Scientist: How does a small protein grip a surface where greasy helical side chains lie beside acidic loops and arginines? That is the problem at this site on an exonuclease domain-containing protein, and the candidate is a 65-residue minibinder.

The target sequence: MRDLCILDTETLGTSNTAPTWEFAAVRRFADGSPDDSTEFFIRHDPSLADPDLPESFLADYRDRYTADDALDEQSAAAMIHLVTRGAELVICNTVFDEPRLAAFLRSNGIEPEWHYHPWDIASVALGFVCGRDGSPPTFPWKSDQLADAAGVPTAEYRRHTAMGDVLWTLAQWDSIVGRNVS

The starting binder: MARAINLTHDEARNLIQYLVERFPNLRASDFRLVSGSADDVRFAASDRMSRSVQDAIARFAERRR

Structure prediction before any mutation:
């Protein structure tokens, strides 16, 4: 089995040009070494924020981001490469984060080296719930509902912070895959 | 607690890339970026970091002078 890298980003919108301003990850080693974690802010141009960014996300950004604690893009790209190289990625909504991170690394001169098949935790949770219960959850469903149904109480996590979402995602992986879950 | 080295952002980037290229088993916890400013980043090394990584950081710091 390869190492896993559970990761999340916070962005100033969902458009392709919205900046990423926060990154977090936990690397889980196949050899059983203790998990390794990192989190940081990323310098960006705030004028590139989506014009329709919800106020709650903008308020959180204003409350938490400071350029004094942030890495420039080149340093952030190197750190992301460090924690993701050779790993299988585990992400909530892989189609959002994975291509944005790939573009971010490439724009900074780094070719991504993570495994080509990322795991979307919401899809993993859906499959688990369907298999366990014999039927799907009522549509439309949300990732919070799937996590709760998979035995992970979403209310215990700082949702919409990068590290909070990483820990929430990791807890779902552990609950579903069954490795040392308590 | 690990010692901190005060670096410009360009220097921190170069150090991180240098270490990443030379140490395939490097972990994020082998060093930390601590508080900084718009122009500077503090780069802290762990005392438990391997000697070869520590030596590489020391050589980098000497060369930037």
């Amino acid at each position: 089995m390869r190492d896993l890298c559970i990761l999340d980003t916070e962005t100033l919108g969902t458009s392709n040009t919205a900046p990423t301003w926060e990154f977090a990850a936990v690397r889980r080693f196949a050899d059983g070494s203790p998990d390794d974690s990192t989190e940081f802010f990323i310098r960006h141009d705030p004028s590139l924020a989506d014009p329709d960014l919800p106020e709650s996300f903008l308020a959180d950004y204003r409350d938490r981001y400071t350029a004094d604690d942030a890495l420039d893009e080149q340093s952030a790209a190197a750190m992301i490469h460090l924690v993701t190289r050779g790993a299988e990625l585990v992400i909530c909504n892989t189609v959002f984060d994975e291509p944005r991170l790939a573009a971010f690394l490439r724009s900074n001169g780094i070719e991504p080296e993570w495994h080509y098949h990322p795991w979307d935790i919401a899809s993993v949770a859906l499959g688990f719930v369907c298999g366990r219960d014999g039927s799907p959850p009522t549509f439309p469903w949300k990732s919070d509902q799937l996590a709760d149904a998979a035995g992970v109480p979403t209310a215990e996590y700082r949702r919409h912070t990068a590290m909070g979402d990483v820990l929430w995602t990791l807890a779902q992986w552990d609950s579903i895959v069954g490795r040392n879950v308590s | 607690m690990a010692r901190a080295i005060n670096l410009t952002h360009d220097e921190a980037r170069n150090l991180i890339q240098y270490l990443v290229e030379r140490f395939p088993n490097l972990r994020a916890s082998d060093f930390r970026l601590v508080s900084g400013s718009a122009d500077d980043v503090r780069f802290a090394a762990s005392d438990r970091m391997s000697r070869s990584v520590q030596d590489a950081i020391a050589r980098f710091a000497e060369r930037r002078r």

Colleague: It has to cover the nonpolar surface without stranding polar groups, which need water or a hydrogen-bond partner. Every structure and outcome here is a computational prediction, not a measurement. Each design adds swaps to the reference, the best binder so far, and is compared with it.

Scientist: Take A38P. The binder's A38 sits in a loop, its backbone hydrogen-bonded to target R43. What happens?

Colleague: The design ranks level with the reference, which stays. Proline keeps the bond, presumably through its carbonyl, and adds no contact.

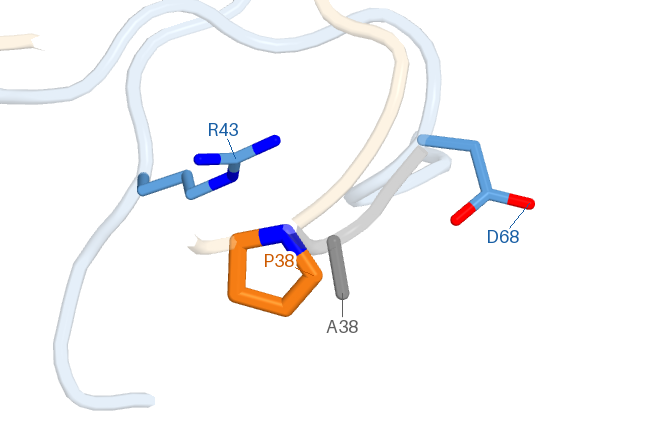
A38P near target R43 and D68, with the old side chain gray, the new one orange and target residues blue. Here and below, any dashes link polar atoms that lie close in one sampled model; some don't hold up in repeat predictions, and the text doesn't count them.

Scientist: What about V20A with S35N? In the binder's first helix, V20 rests against target L82 and bonds through its backbone to target R85. The binder's strand residue S35 only grazes target D68 and D69.

Colleague: The pair outperforms in silico and becomes the reference. A20 keeps both interactions and also nestles against target R85. N35 hydrogen-bonds to the backbone of target A70, and binder D10 gains a bond to target Q74. Alanine may allow a closer fit while asparagine reaches farther than serine, but neither can be credited alone.

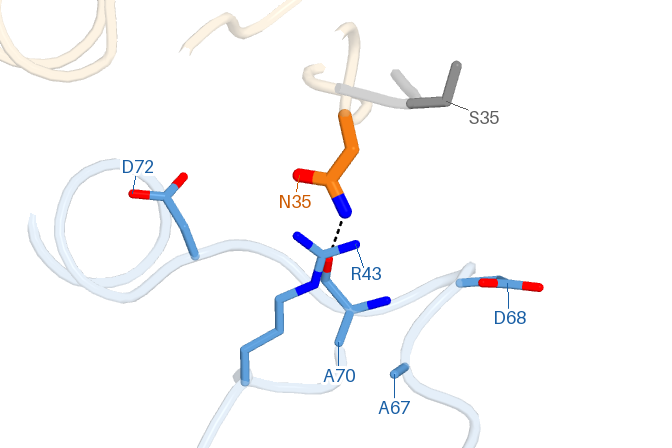
S35N near target R43, A67, D68, A70 and D72, with the old binder laid onto the new pose.

Scientist: And L33I? That binder strand leucine lies against target L71 and M79.

Colleague: Predicted binding is essentially unchanged, so leucine stays. Isoleucine touches both residues plus target S75, suggesting that either nonpolar shape fits.

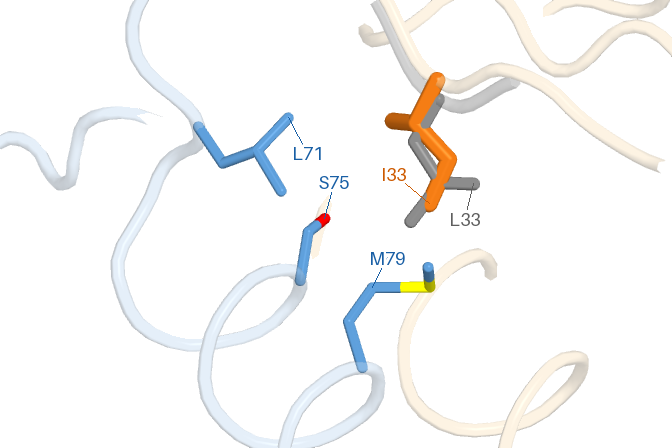
L33I with target L71, S75 and M79.

Scientist: V53I is in the binder's second helix, where valine makes no lasting contact with the target. How does it fare?

Colleague: It scores below the reference and is dropped. Isoleucine makes no steady contact either, but binder Q17 loses touch with target I110. The extra carbon may disturb the binder's own packing.

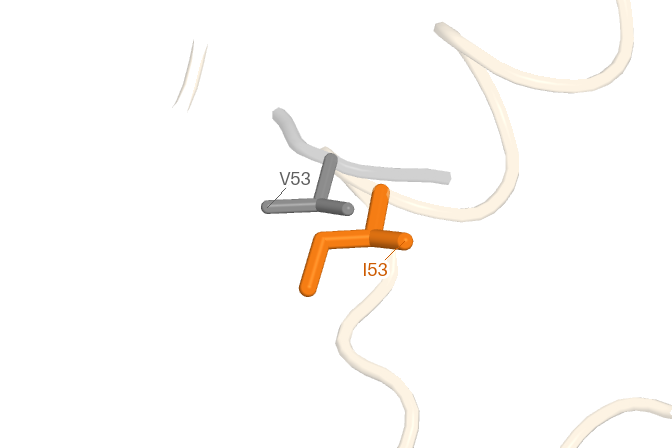
V53I, with no target residue close enough to draw.

Scientist: What does Q17V do? That glutamine, in the binder's first helix, leans on target I110.

Colleague: The swap is predicted to strengthen binding, and it is carried forward. Valine keeps the contact, and a nonpolar side chain plausibly suits isoleucine better than an amide does. Binder R13 also gains a hydrogen bond to target Q74, while binder H9 loses one to target D72.

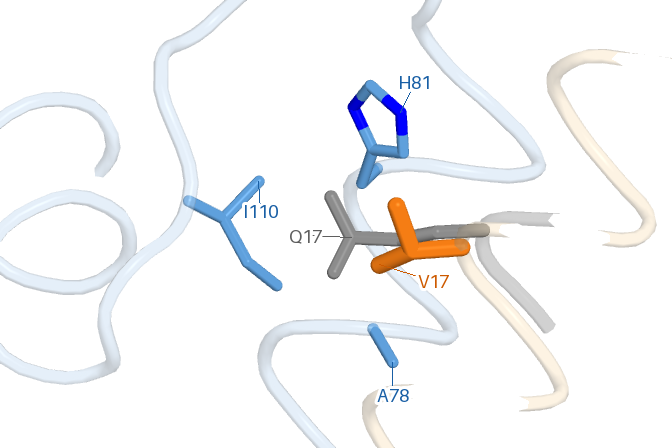
Q17V with target A78, H81 and I110.

Scientist: In the same helix, A12 just brushes target S75. What comes of A12L?

Colleague: It ranks lower, so alanine stays. Leucine does press against target S75, binder H9 regains its bond to target D72, and binder I16 reaches target L82. However, binder R13 loses its bond and packing with target Q74, and binder A20 leaves target L82. The added bulk probably shifts the helix.

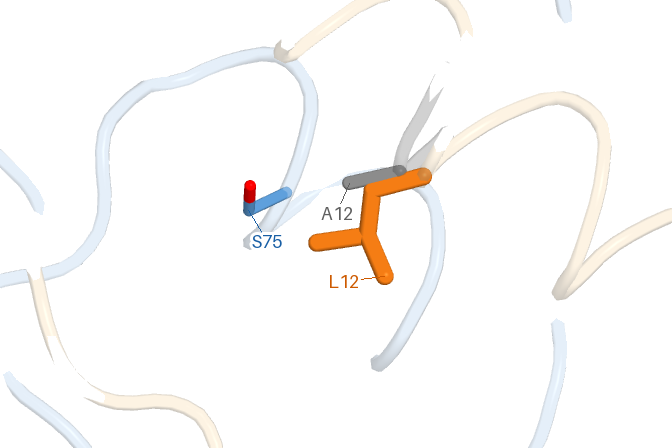
A12L beside target S75.

Scientist: What about G36A, at a binder strand glycine with no persistent target contact?

Colleague: This design scores above the reference and replaces it. Alanine has no steady contact either, so the interface doesn't explain the gain. It may restrain a backbone that glycine leaves flexible.

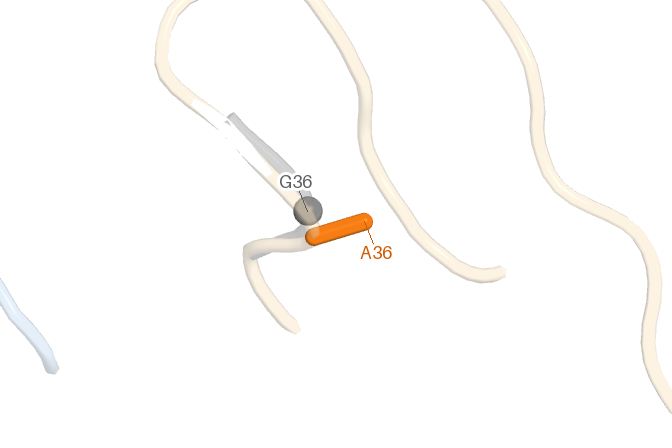
G36A, with no target residue near enough to show.

Scientist: And A28P? The binder's loop residue A28 touches target T38 and makes a backbone hydrogen bond to target D36.

Colleague: That underperforms in silico and is set aside. Proline touches target T38, L82 and V83, but the bond to target D36 disappears, probably because proline has no backbone NH to donate. Binder R27 also loses its bond to the backbone of target D35, and binder A20 slips off target L82. The extra nonpolar contact apparently cannot compensate.

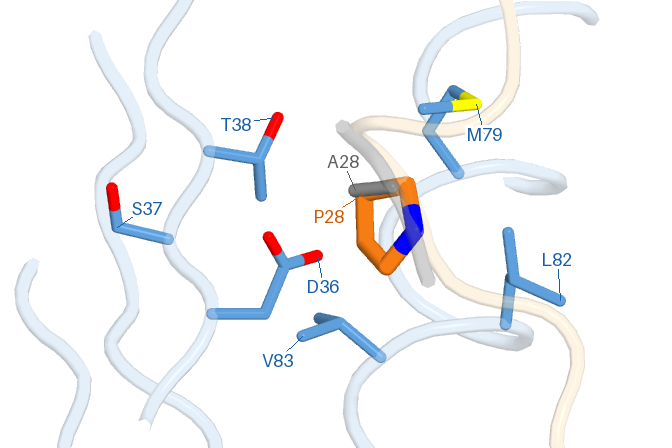
A28P with target D36, S37, T38, M79, L82 and V83.

Scientist: How does L33I fare on the current reference, where the leucine still meets target L71 and M79?

Colleague: The two rank about equally, and leucine is retained. This time isoleucine packs only against target L71, while binder V17 picks up target H81. Those shifts seem to matter little overall.

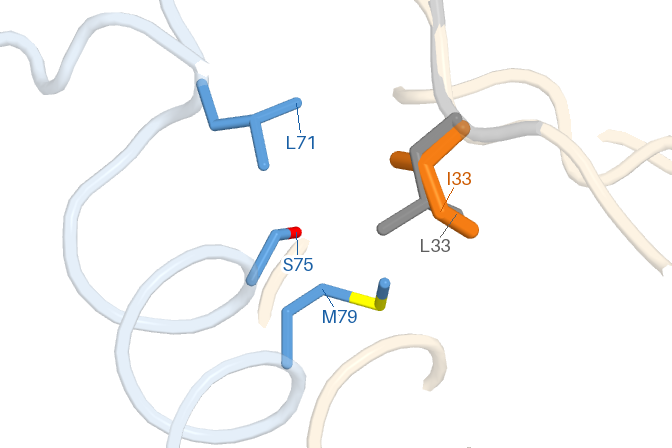
L33I on the updated reference, with target L71, S75 and M79.

Scientist: Consider I16W. This isoleucine in the binder's first helix sits against target A78 and M79.

Colleague: Tryptophan is predicted to weaken binding sharply and is rejected. The design has no reliable modelled placement, so its contacts can't be read. The double ring is probably too large for the space between the helices.

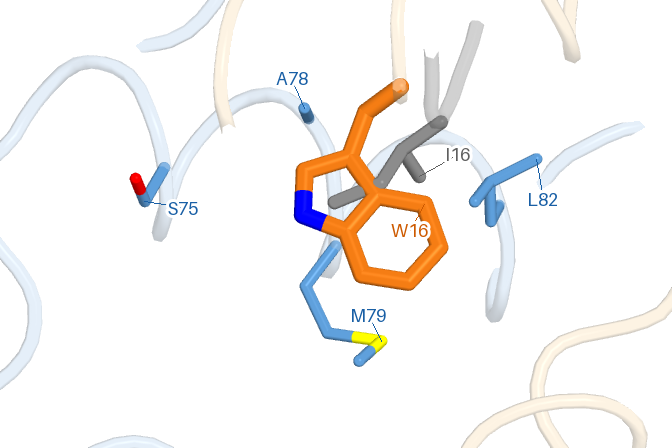
I16W with target S75, A78, M79 and L82.

Scientist: Suppose L33I comes with Q54K. Binder L33 contacts target L71 and M79, while Q54, in the binder's second helix, has no stable target partner.

Colleague: Together they rank lower, and neither is kept. I33 holds both contacts and K54 makes no steady ones, so the contacts offer no explanation. Since L33I alone is neutral, suspicion falls on the lysine, though it is not tested separately.

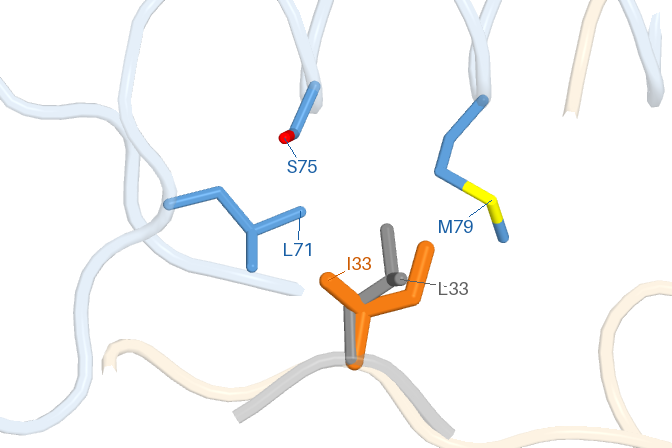
L33I from the paired design, with target L71, S75 and M79.

Scientist: What happens with F23L? The binder's loop residue F23 bonds to target R85 through its backbone.

Colleague: It scores far below the reference, so phenylalanine stays. The backbone bond survives, leaving the drop unexplained by target contacts. Perhaps the aromatic ring braces the loop against the rest of the binder.

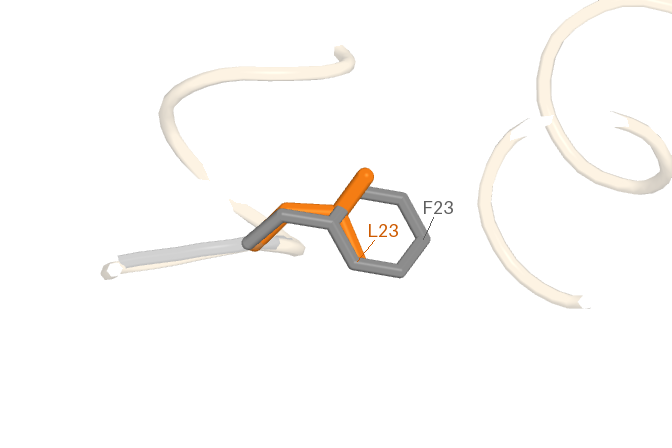
F23L, with no target residue within drawing range.

Scientist: In that binder loop, L26 rests on target L82. What about L26Y?

Colleague: It underperforms in silico by a wide margin and is discarded. The prediction settles on no trustworthy arrangement for the complex. Tyrosine's longer, hydroxyl-tipped ring may not fit where leucine meets leucine.

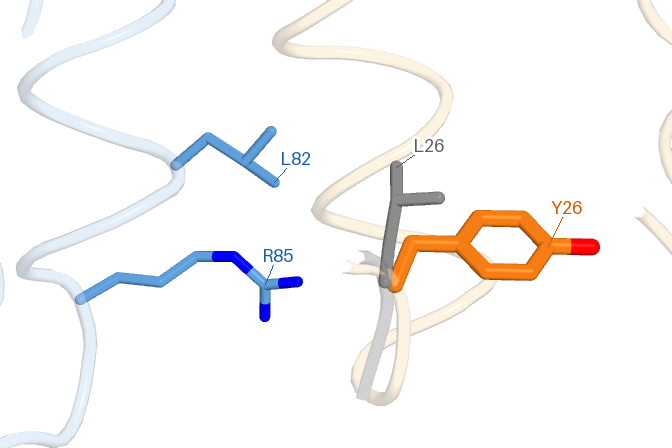
L26Y with target L82 and R85.

Scientist: How about H9F with S52D? In the binder's first helix, H9 lies against target D72 and Q74. In its second, S52 has no regular target contact.

Colleague: Predicted binding hardly moves, and the reference stands. F9 touches the same two residues, and D52 has no steady partner. Either ring may serve at position 9, although the two swaps could be offsetting each other.

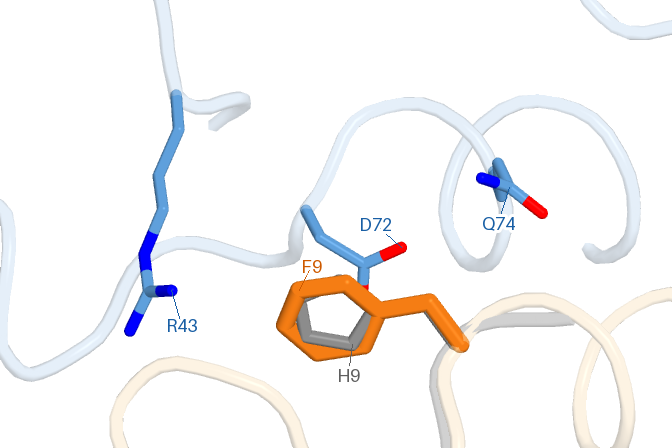
H9F with target R43, D72 and Q74.

Scientist: And N25D? This binder loop asparagine lightly touches target F29, D31 and R85.

Colleague: The design ranks lower and is not adopted. Aspartate keeps only the faint contact with target R85. Its negative charge may be repelled by target D31.

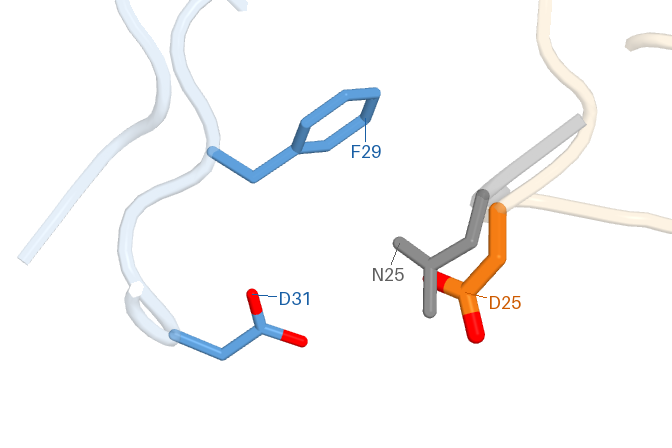
N25D with target F29 and D31.

Scientist: Which design comes out best overall?

Colleague: The one carrying Q17V, V20A, S35N and G36A. It ranks far higher than the start, and its interface is predicted with confidence.

Its sequence: MARAINLTHDEARNLIVYLAERFPNLRASDFRLVNASADDVRFAASDRMSRSVQDAIARFAERRR

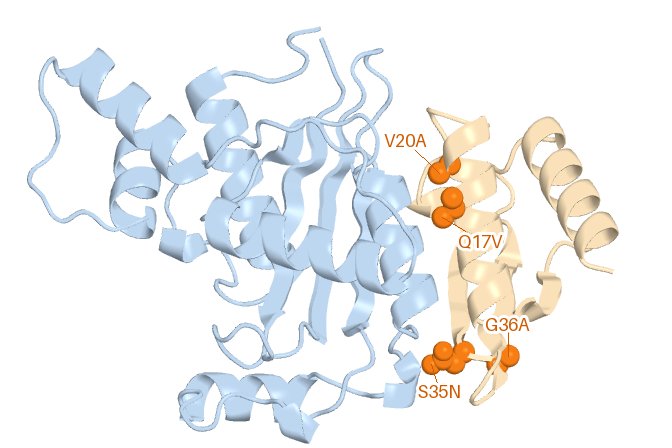
The final complex, with the target pale blue, the binder pale orange and side chains that differ from the start as orange spheres.

Scientist: So what does this target want from a binder?

Colleague: The predictions favor a center of small to medium nonpolar side chains, with F31 as an aromatic exception. Binder I16, A20, L26, F31 and L33 cover target L71, A78, M79 and L82, while binder V17 meets target I110. Position 33 takes leucine or isoleucine.

Around that center, they favor hydrogen bonds. Binder D10 and R13 engage target Q74, and binder N35 reaches the backbone of target D68 and A70. The backbone at binder positions 20, 23 and 24 holds target R85, while binder R27, A28 and S29 fasten onto the target's stretch from P34 to D36. Within the binder, phenylalanine at 23 and alanine at 36 are preferred, perhaps for structural support.

They disfavor large aromatics at binder positions 16 and 26, leucine at 12 or 23, proline at 28, aspartate at 25 and isoleucine at 53. Extra contact is a poor bargain in these models when it costs the surrounding hydrogen bonds.